Design review of a minibinder against a Mycobacteriales lipase

The target was a lipase from Mycobacteriales, and the sequence used may represent just one of its domains.

Target sequence: MVGTCLAAPSAFADDAAGAPGDVVEVAPLPSALWIPGAADAQRITYWSIGPDGDPALSTGAMYVPPGEAPDGGWPVVAWAHGTSGLADHCAPSLVGPGLPERDYPYLGRWLEQGYAIVSTDYVGLGTPGVMPYLDGKVEAHSVVDSVKAARAVDESLSNKWVVVGQSQGGGAAVITGRYATEYGGKSLDYRGAVGTGVPANIELALLPLGPGVPPTAIPAGLTSYLFYILAGLRSAHPEIGLDAYLTPLGAQYVDAAEQLCVHEMHEAAEGVIVGDLFSKPLNEIPNFYPLLVDYMGVPTSGYDRPLFIGQGLTDIDVPAPSAFSLVAALTANGEPVTFKTYPTDHSGTLIESQADTIPFVRDLFAG

The site included the target's helical surface from A320 to A332, the strand F339 to T341, and a proline-rich stretch from N201 to A217, with P281, N283, Y289, L313 and P319 nearby. The binder had 68 residues, forming two helices joined by a loop.

Starting binder: MSSYVKSLRLRKDQFVEDKELFKEIYENNPDDNDFDDEEYAFMIDEWEEFLDYLEEQEEEYLERQRRR

A model of the two together, with the target as the first chain:
């Protein structure tokens, strides 16, 4: 039995936990999942931080452009993806991006700039537990620690990095901007953040929910995201006893959200009547609004590097005034925000904004 | 007042306050913006339409309560 005591019961999994960014596994990324134009790509498993502050595993992928790395290494673009679902088989490092026709050309354009790309699946997506959907600090840890992990795997990567993201990932990118210097420490050189389709001020949309809300209170396409939020919140904050506020039907949809990728969840949620999902008003949860702000609120102060926020004027997934309100608060606080709008929807804003974010990111790396 | 109406009014009040703050910022610093007057007007119109939507949700709820 010498050298094979790994069969011992692992009743204390946390005893084996690594520090944030510690690499657990590196595997080849299947060629079908490569960003077009990548010269090399790998799947990584790494330690990060979960919603209770304890160590948690995450996965992701890293992509290297062709050619020789510049002096100091490839500058790094961390990619924060939008909603793909909460089931483990929805993880982009396993199944590709949710919108490959949009995301692959978009990410390919970052590779063309001579940047390496590091993507996270976020803690809980493809790893144990239910991803705490829209938990901004968990998402920020997942992003920062993915950069630490990627640099441990490939020494050609620079410590200079930015984060870019869309939708869920737009919020993750902006919130990462608030915490990146703290979470990254002295080993990383965080330069700035880009967010599009940012789900700002969403916590106030949850407060009115309860029995008897009008059938038109939430568009059908948004009820899937409601269920993902409720599932993530239930996972991260079991103490609120969320199930007591749900009808049996509401509980069925929240449970389904833990098992379905986003396209399947949209189909399953067709025709749902929001007022039938709740047995008690959500705002009767003790201290619910402060809890939601802490969980999913986008900070309006404390940014030490430039931010770019892009908003589609016809975006119905994230109503444009939600972003306007965030930007008003950031600007009033003197935060380093650049804000631009685009004549397109939630999905199209990612593509349309890149003509502006390419020079923005170039300047971030030059300074 | 029902918890629905209270919560919806809290949401509306936040967006009203932020709209007025955004207008003050834009109008006091017209040369510091990344968007022109036409884009600004459209953004304010979108904001107003969203506020109208929230008012309509409150009125629909109250109408349904009267019919019960």
């Amino acid at each position: 039995m010498v050298g094979t005591c790994l069969a011992a019961p692992s009743a204390f999994a946390d005893d084996a936990a690594g520090a944030p960014g510690d690499v657990v596994e590196v595997a080849p990324l299947p060629s079908a999942l490569w960003i077009p134009g990548a010269a090399d790509a790998q799947r990584i498993t790494y330690w990060s931080i979960g919603p209770d502050g304890d160590p948690a595993l995450s996965t992701g992928a890293m992509y290297v452009p062709p050619g020789e790395a510049p002096d100091g290494g490839w500058p790094v673009v961390a990619w924060a993806h939008g909603t793909s679902g909460l089931a483990d088989h929805c993880a982009p490092s396993l199944v590709g991006p949710g919108l490959p026709e949009r995301d692959y050309p978009y990410l390919g354009r970052w590779l063309e700039q001579g940047y390496a790309i590091v993507s996270t699946d976020y803690v809980g997506l493809g790893t144990p537990g239910v991803m705490p959907y829209l938990d901004g600090k968990v998402e920020a840890h997942s992003v920062v620690d993915s950069v630490k992990a990627a640099r441990a795997v490939d020494e050609s990567l620079s410590n200079k990095w930015v984060v870019v993201g869309q939708s869920q990932g737009g919020g993750a990118a902006v919130i990462t901007g608030r915490y990146a210097t703290e979470y990254g420490g002295k080993s990383l050189d965080y330069r700035g953040a880009v967010g599009t389709g940012v789900p700002a001020n969403i916590e106030l949309a949850l407060l009115p929910l309860g029995p008897g809300v009008p059938p038109t209170a939430i568009p059908a396409g948004l009820t899937s995201y409601l269920f993902y939020i409720l599932a993530g919140l239930r996972s991260a904050h079991p103490e609120i006893g969320l199930d007591a506020y749900l009808t049996p039907l509401g509980a069925q949809y929240v449970d389904a959200a833990e098992q379905l990728c986003v396209h399947e969840m949209h189909e399953a949620a067709e025709g749902v009547i929001v007022g039938d999902l709740f047995s008690k008003p959500l705002n009767e949860i003790p201290n619910f609004y402060p809890l939601l702000v802490d969980y999913m609120g986008v900070p309006t102060s404390g940014y030490d590097r430039p931010l770019f926020i892009g908003q589609g004027l016809t975006d119905i997934d994230v109503p444009a005034p939600s972003a306007f309100s965030l930007v008003a608060a950031l600007t009033a606080n003197g935060e380093p925000v650049t804000f631009k709008t685009y004549p397109t929807d939630h999905s199209g804003t990612l593509i349309e904004s890149q003509a502006d974010t390419i020079p923005f990111v170039r300047d971030l790396f030059a300074g | 007042m029902s918890s629905y109406v209270k919560s919806l009014r809290l949401r509306k009040d936040q967006f009203v306050e932020d709209k007025e703050l955004f207008k003050e910022i834009y109008e006091n610093n017209p040369d510091d913006n990344d968007f022109d007057d036409e884009e600004y007007a459209f953004m304010i119109d979108e904001w107003e339409e969203f506020l109208d939507y929230l008012e309509e949700q409150e009125e629909e709820y109250l109408e349904r309560q009267r019919r019960r």

All structures and binding outcomes here came from computer prediction, and none was measured experimentally. Each mutant was compared with the parent sequence, meaning the best design up to that point.

1. D18P was predicted to be severely damaging. In the first helix, D18 had rested against target S325 and hydrogen bonded to it, whereas the mutant could not be placed reliably on the target. Proline cannot make that side-chain bond and lacks the backbone NH that a helix needs, so it probably disturbed both the contact and the helix. D18 was retained.

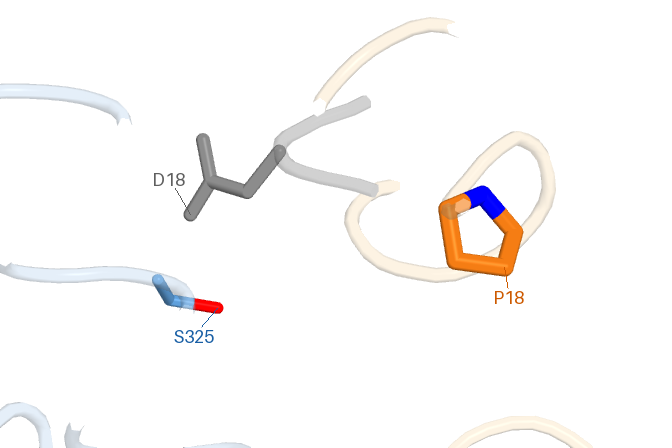
D18P beside target S325, with the mutant laid onto the parent's pose, the old side chain in gray, the new one in orange and target residues in blue. Only one of the repeated predictions is pictured each time, with dashes for its possible hydrogen bonds; the text follows the consensus of the predictions, so the two can differ.

2. R11F was predicted to boost binding. The arginine, in the first helix, had lain against target L204 and A205, and phenylalanine kept those partners. An uncharged ring probably suited these nonpolar side chains better. Elsewhere, binder L10 gained contact with target Y289, binder F15 with target N201, and binder F35 with target F339. This mutant became the parent sequence.

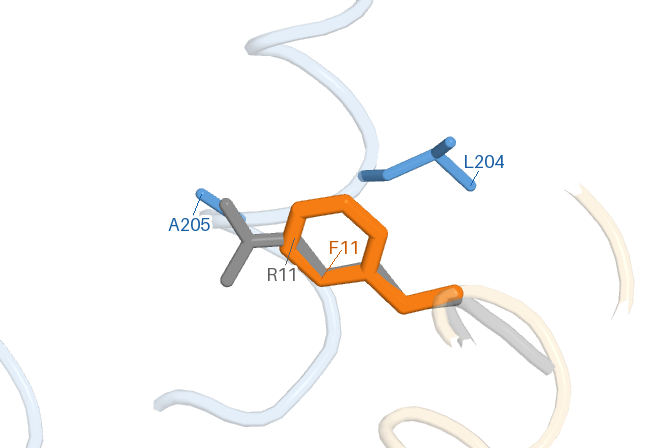
R11F with target L204 and A205.

3. Y53D was predicted to be advantageous. Y53, in the second helix, had hydrogen bonded to the backbone of target T216 and A217, while aspartate made no lasting contact. Binder Q57 also lost its hydrogen bonds to those residues. The contacts did not explain the gain, though they suggested that these bonds were dispensable. Y53D was carried forward.

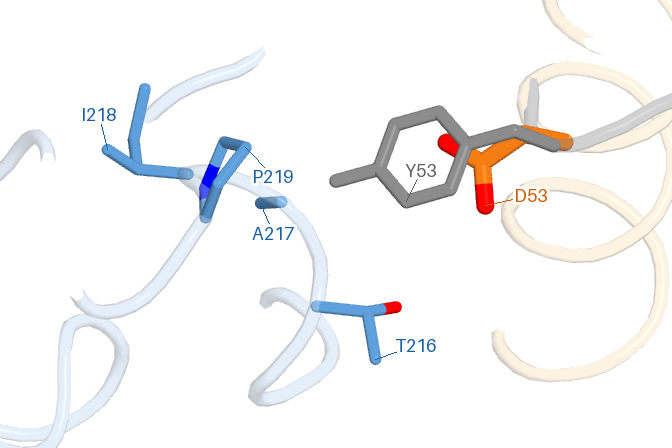
Y53D near target T216, A217, I218 and P219.

4. With W47V, predicted binding was far weaker. The tryptophan had reached from the second helix to cover target P321, F324 and S325, and without it no dependable binding arrangement emerged. Valine is much smaller and less suited to a helix, and it probably left this largely nonpolar patch uncovered. The parent sequence kept W47.

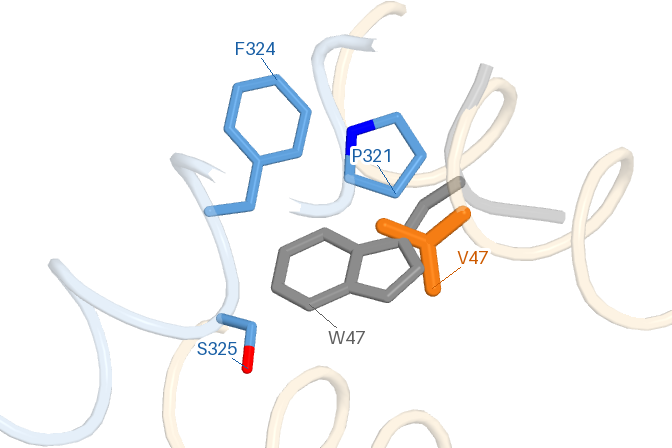
W47V with target P321, F324 and S325.

5. I25V was predicted to diminish binding. Both side chains, late in the first helix, touched target T331 and A332, and binder S3 gained contact with target P281. Since no partner was lost, the cause was uncertain, though valine, one carbon smaller, may have fitted less snugly. The mutation was dropped.

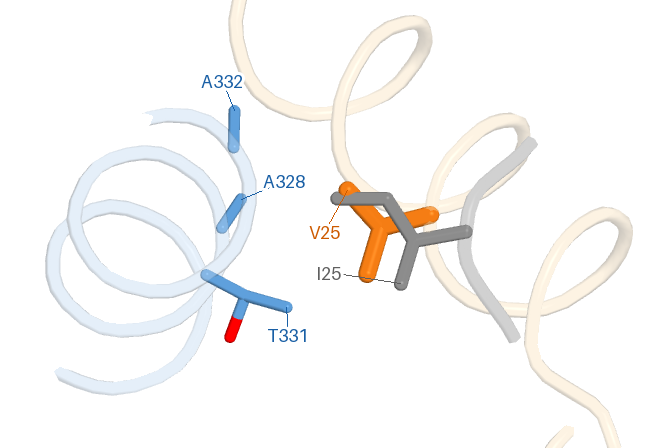
I25V beside target A328, T331 and A332.

6. D34Q was predicted to be neutral. In the binder's loop, D34 had formed a salt bridge with target K340, and glutamine instead hydrogen bonded to the backbone of target F339. One polar interaction apparently stood in for the other, suggesting that the negative charge was not essential. With no clear gain, D34 stayed.

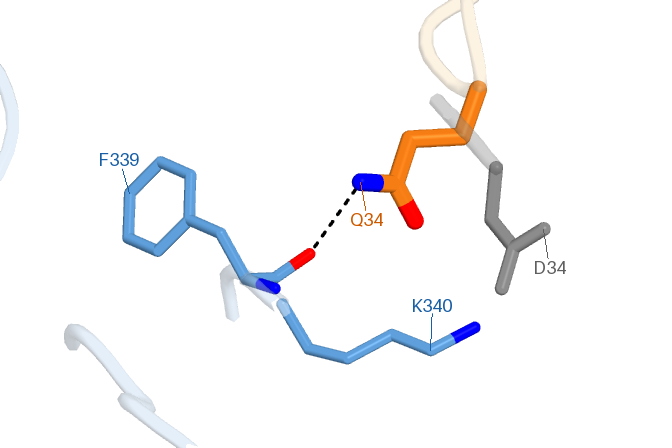
D34Q with target F339 and K340.

7. F15K was predicted to be highly deleterious. From the first helix, F15 had bridged two parts of the target, touching N201 and L204 on one side and P321, S322 and S325 on the other. Lysine offered only a hydrogen bond to S325. Contacts came and went elsewhere, and binder W47 lost target S325. A flexible, charged chain probably could not fill the space occupied by the ring, and F15 was kept.

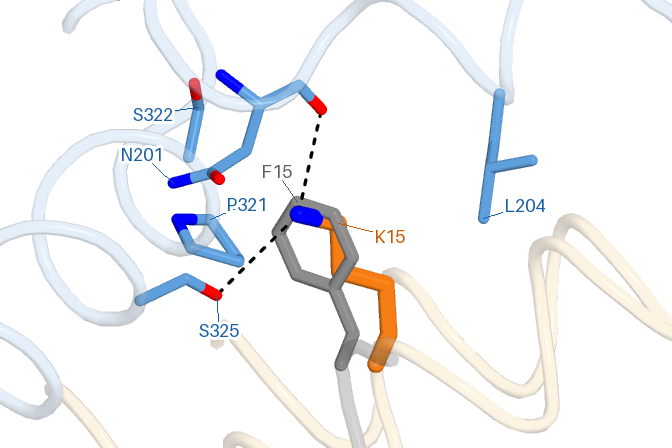
F15K among target N201, L204, P321, S322 and S325.

8. Y4V, Q14Y, I25V and Y26F together were predicted to diminish binding sharply, and the mutant had no reliable placement. All lay in the first helix. Y4 had covered target P208, V213 and P214, Q14 had touched target L204, and I25 had met target T331 and A332, while Y26 had no regular partner. I25V had been unfavorable alone and losing the ring at position 4 may have added to the cost, but the effects could not be separated. None was adopted.

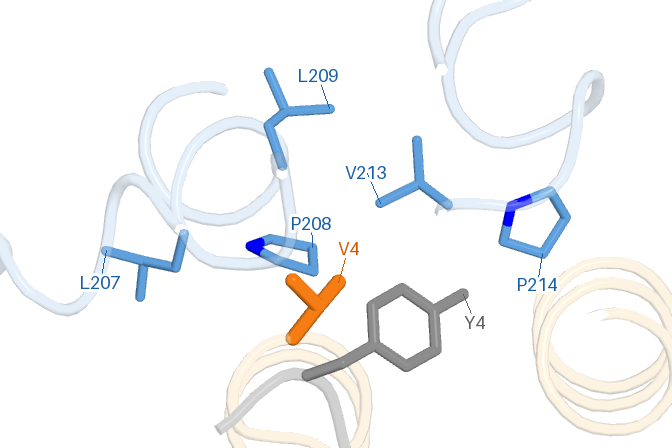
Y4V near target P208, V213 and P214, with the mutant laid onto the parent's pose.

9. For L10D, F11L, D34E and Y61F, predicted binding was much weaker, and the binder sat in a different pose. Position 10 lost target L204 and Y289, and position 11 moved from target L204 and A205 to F324, V327, A328 and F339. E34 lay near the like charge of target D345 instead of pairing with K340, and position 61 lost its faint contact with target G212 and P214. Adding a charge and removing a ring beside L204 may have loosened the first helix, although no single mutation could be blamed. The parent sequence stood.

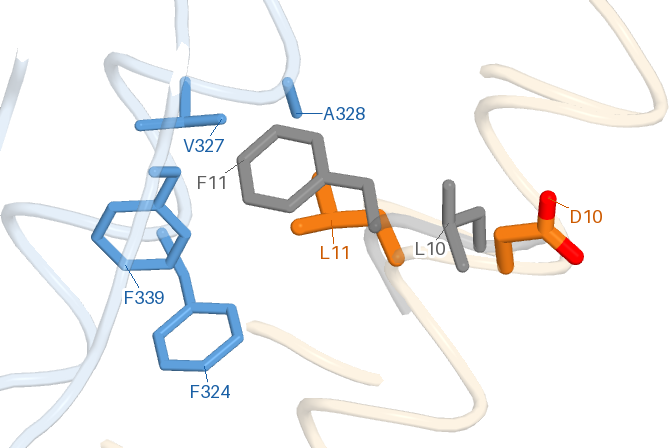
F11L and L10D with target F324, V327, A328 and F339, with the parent binder laid onto the new pose.

10. The combination of L10Q, F15Y, D18E and L21I was predicted to be very damaging. Y15 kept the partners of F15, and E18 kept target S325 while adding a hydrogen bond to target N201. However, Q10 traded target L204 and Y289 for L207, and I21 held target A328 but lost A332. Binder D34 and E39 also lost their bonds to target K340 and T341. These losses, or a poorly accommodated hydroxyl on Y15, may have outweighed the new bond. The set was discarded.

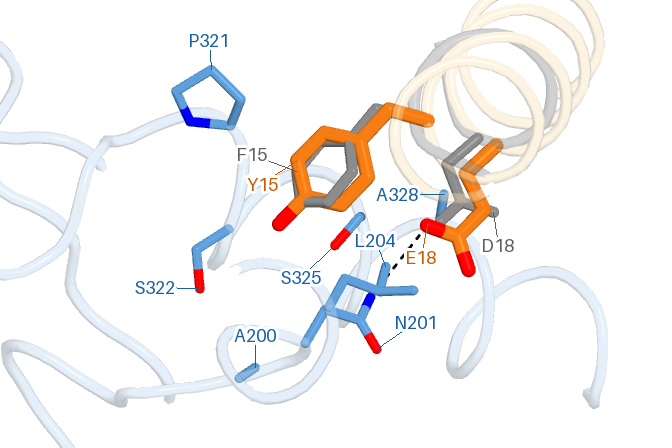
F15Y and D18E with target N201, L204, P321, S322 and S325.

11. Y4F, Q14H, D36T and E46I were jointly predicted to be beneficial. F4 kept target P208, V213 and P214, H14 added target N201 to its contact with L204, and loop position 36 remained without a partner. In the second helix, E46 had only grazed target L313 and P321, whereas I46 settled against both and against F324. Replacing a charge with a hydrocarbon on this nonpolar patch was a plausible source of the gain, but it was not tested alone. Binder S3, L8 and F35 gained contacts, while L10 and E39 lost some. All four mutations entered the parent sequence.

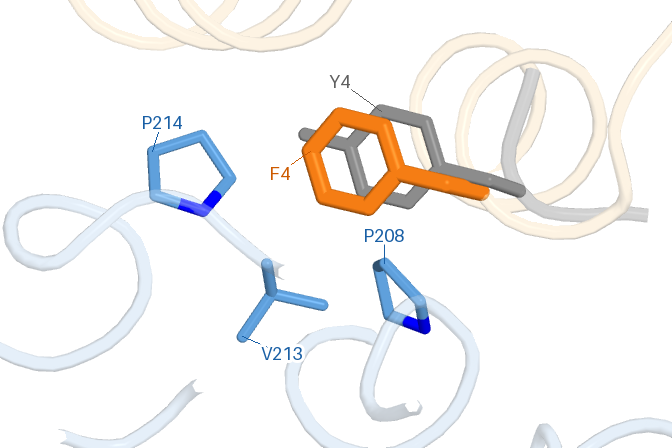
Y4F against target P208, V213 and P214.

12. Predicted binding fell steeply with F4L, F15E, L21I and D53I, and no credible complex was obtained. F4 had covered target P208, V213 and P214, L21 had touched target A328 and A332, and D53 had no steady partner. F15E put a charge where the ring had lain between target L204 and P321, making it a likely contributor given the result for F15K. These mutations were not kept.

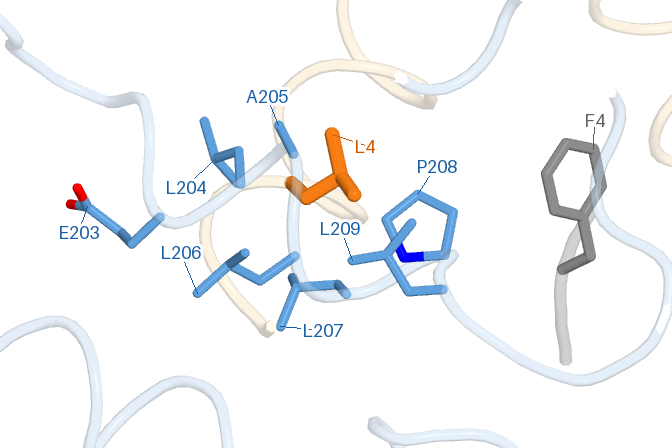
F4L near target residues E203 to L209, with the mutant laid onto the parent's pose.

13. L8I, L21R, W47L and D53E were predicted to be strongly deleterious as a group. I8 still touched target P208, and position 53 still had no partner. R21 lost target A332, and L47 kept target P321 and F324 but lost S325. Binder F15 and I25 also shed contacts. The smaller side chain at 47 and the charge at 21 may both have spoiled the fit along the target helix. The parent sequence was unchanged.

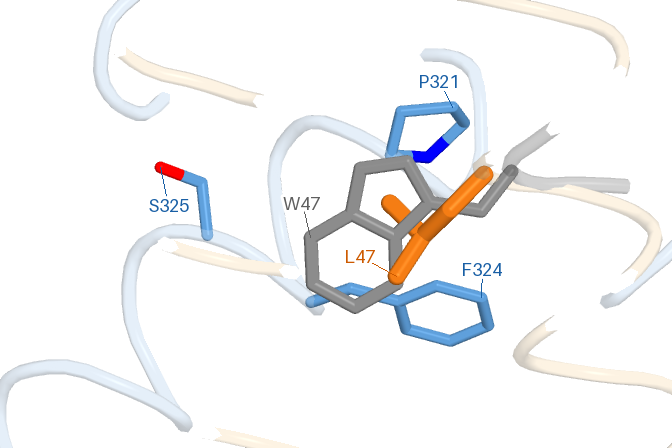
W47L with target P321, F324 and S325.

14. F35W, E60V, Y61H and R64K were predicted to diminish binding greatly, and the pose shifted. In the loop, F35 had lain against target F339 and T341, but tryptophan only brushed target L313. Late in the second helix, the mutated residues all lost hold of the target around P214, including the hydrogen bond from E60 to target T216. Binder F4, L8 and F15 lost contacts too. Disturbing both ends of the interface probably unseated the binder, and the set was rejected.

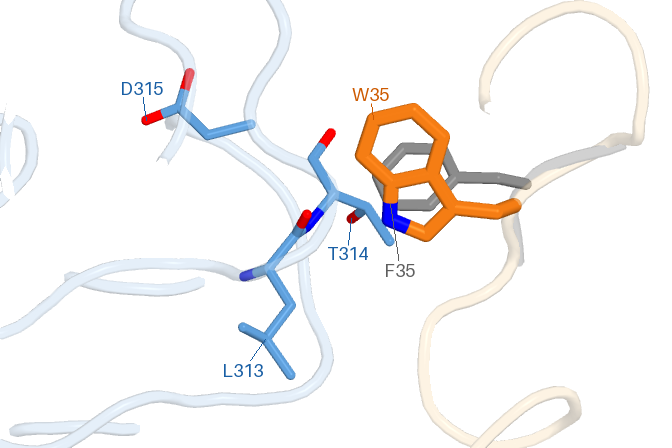
F35W near target L313, T314 and D315, with the parent binder laid onto the new pose.

15. With S3F, H14Y, Y26L and F42Y, predicted binding was far weaker, and the binder's position became uncertain. Binder S3 had touched target P281, H14 target N201 and L204, and F42 target L313, while Y26 had skimmed target V327, T331 and F339. Three of these side chains grew, so crowding was possible. Tyrosine at 14 had also appeared in mutant 8, but was never tested alone. Nothing was carried forward.

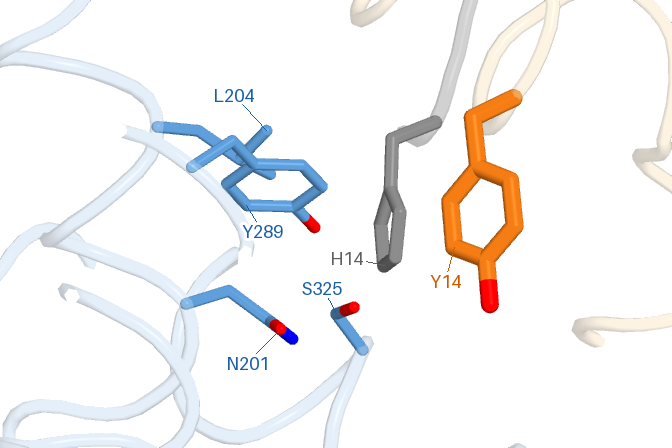
H14Y near target N201, L204, Y289 and S325, with the mutant laid onto the parent's pose.

16. S7G, L10F, F11W and E27K were predicted to be tolerated, with little net change. Glycine gave up the hydrogen bonds from S7 to target N283 and the L207 backbone. F10 engaged target L204, L207 and Y289, where leucine had only grazed L207, and W11 added target P208 to L204 and A205. Position 27 had no partner either way. Broader aromatic contact may have offset the lost bonds. The parent sequence was retained.

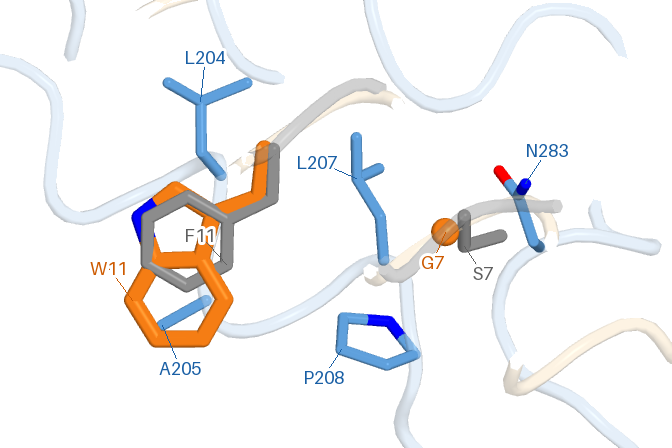
S7G and F11W with target L204, A205, L207, P208 and N283.

17. L21Y was predicted to be damaging. Leucine had fitted against target A328 and A332, while tyrosine made only glancing contact with A328. Neighboring binder I25 lost both alanines, and binder L8 lost target P208. The larger, rigid ring probably sat poorly on this surface of small side chains and displaced the first helix. L21 was kept.

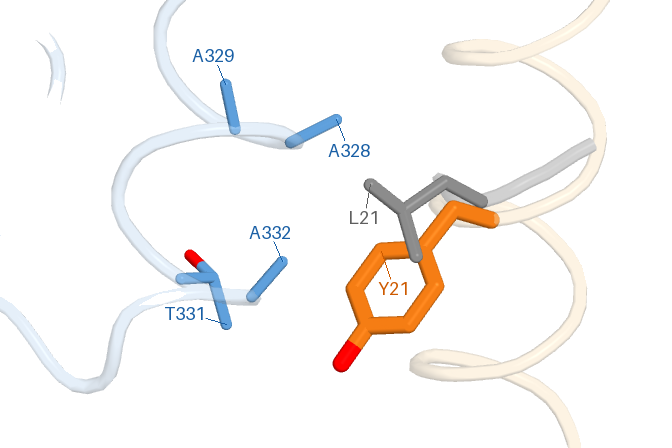
L21Y beside target A328, A329, T331 and A332.

The best design was mutant 11, which carried Y4F, R11F, Q14H, D36T, E46I and Y53D. Its interface was modelled with confidence, and its predicted binding was much stronger than that of the starting binder.

Final binder: MSSFVKSLRLFKDHFVEDKELFKEIYENNPDDNDFTDEEYAFMIDIWEEFLDDLEEQEEEYLERQRRR

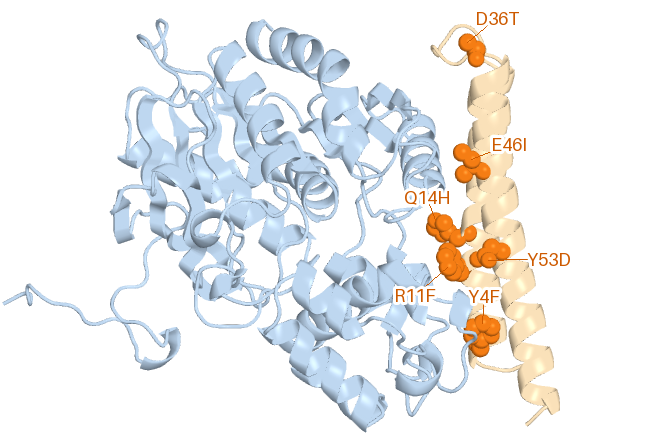
The final complex, with the target in pale blue, the binder in pale orange and the side chains that differ from the start as orange spheres.

Overall, the predictions favored a largely nonpolar interface built around the target's P321 to S325 surface and L204. Single mutations gave the firmest evidence. They favored phenylalanine at binder position 15 between those two regions, tryptophan at 47 over target P321 and F324, and an aromatic ring at 11 against target L204 and A205. Along target A328 to A332, they favored the medium-sized aliphatic side chains of binder L21 and I25. Binder D18 supplied a hydrogen bond to target S325, though its loss was not separated from proline's effect on the helix.

Support came only from combined mutations for binder F4 over the target's prolines, H14 beside target N201, I46 against target L313 and F324, F35 on the target strand, and E60 and Y61 near target P214. Polar contacts at the edges seemed more negotiable, since glutamine could replace the salt-bridging D34 and position 53 did better as an aspartate without a partner. The predictions argued against proline at 18, charge at 15, smaller side chains at 25 or 47, and a bulky ring at 21.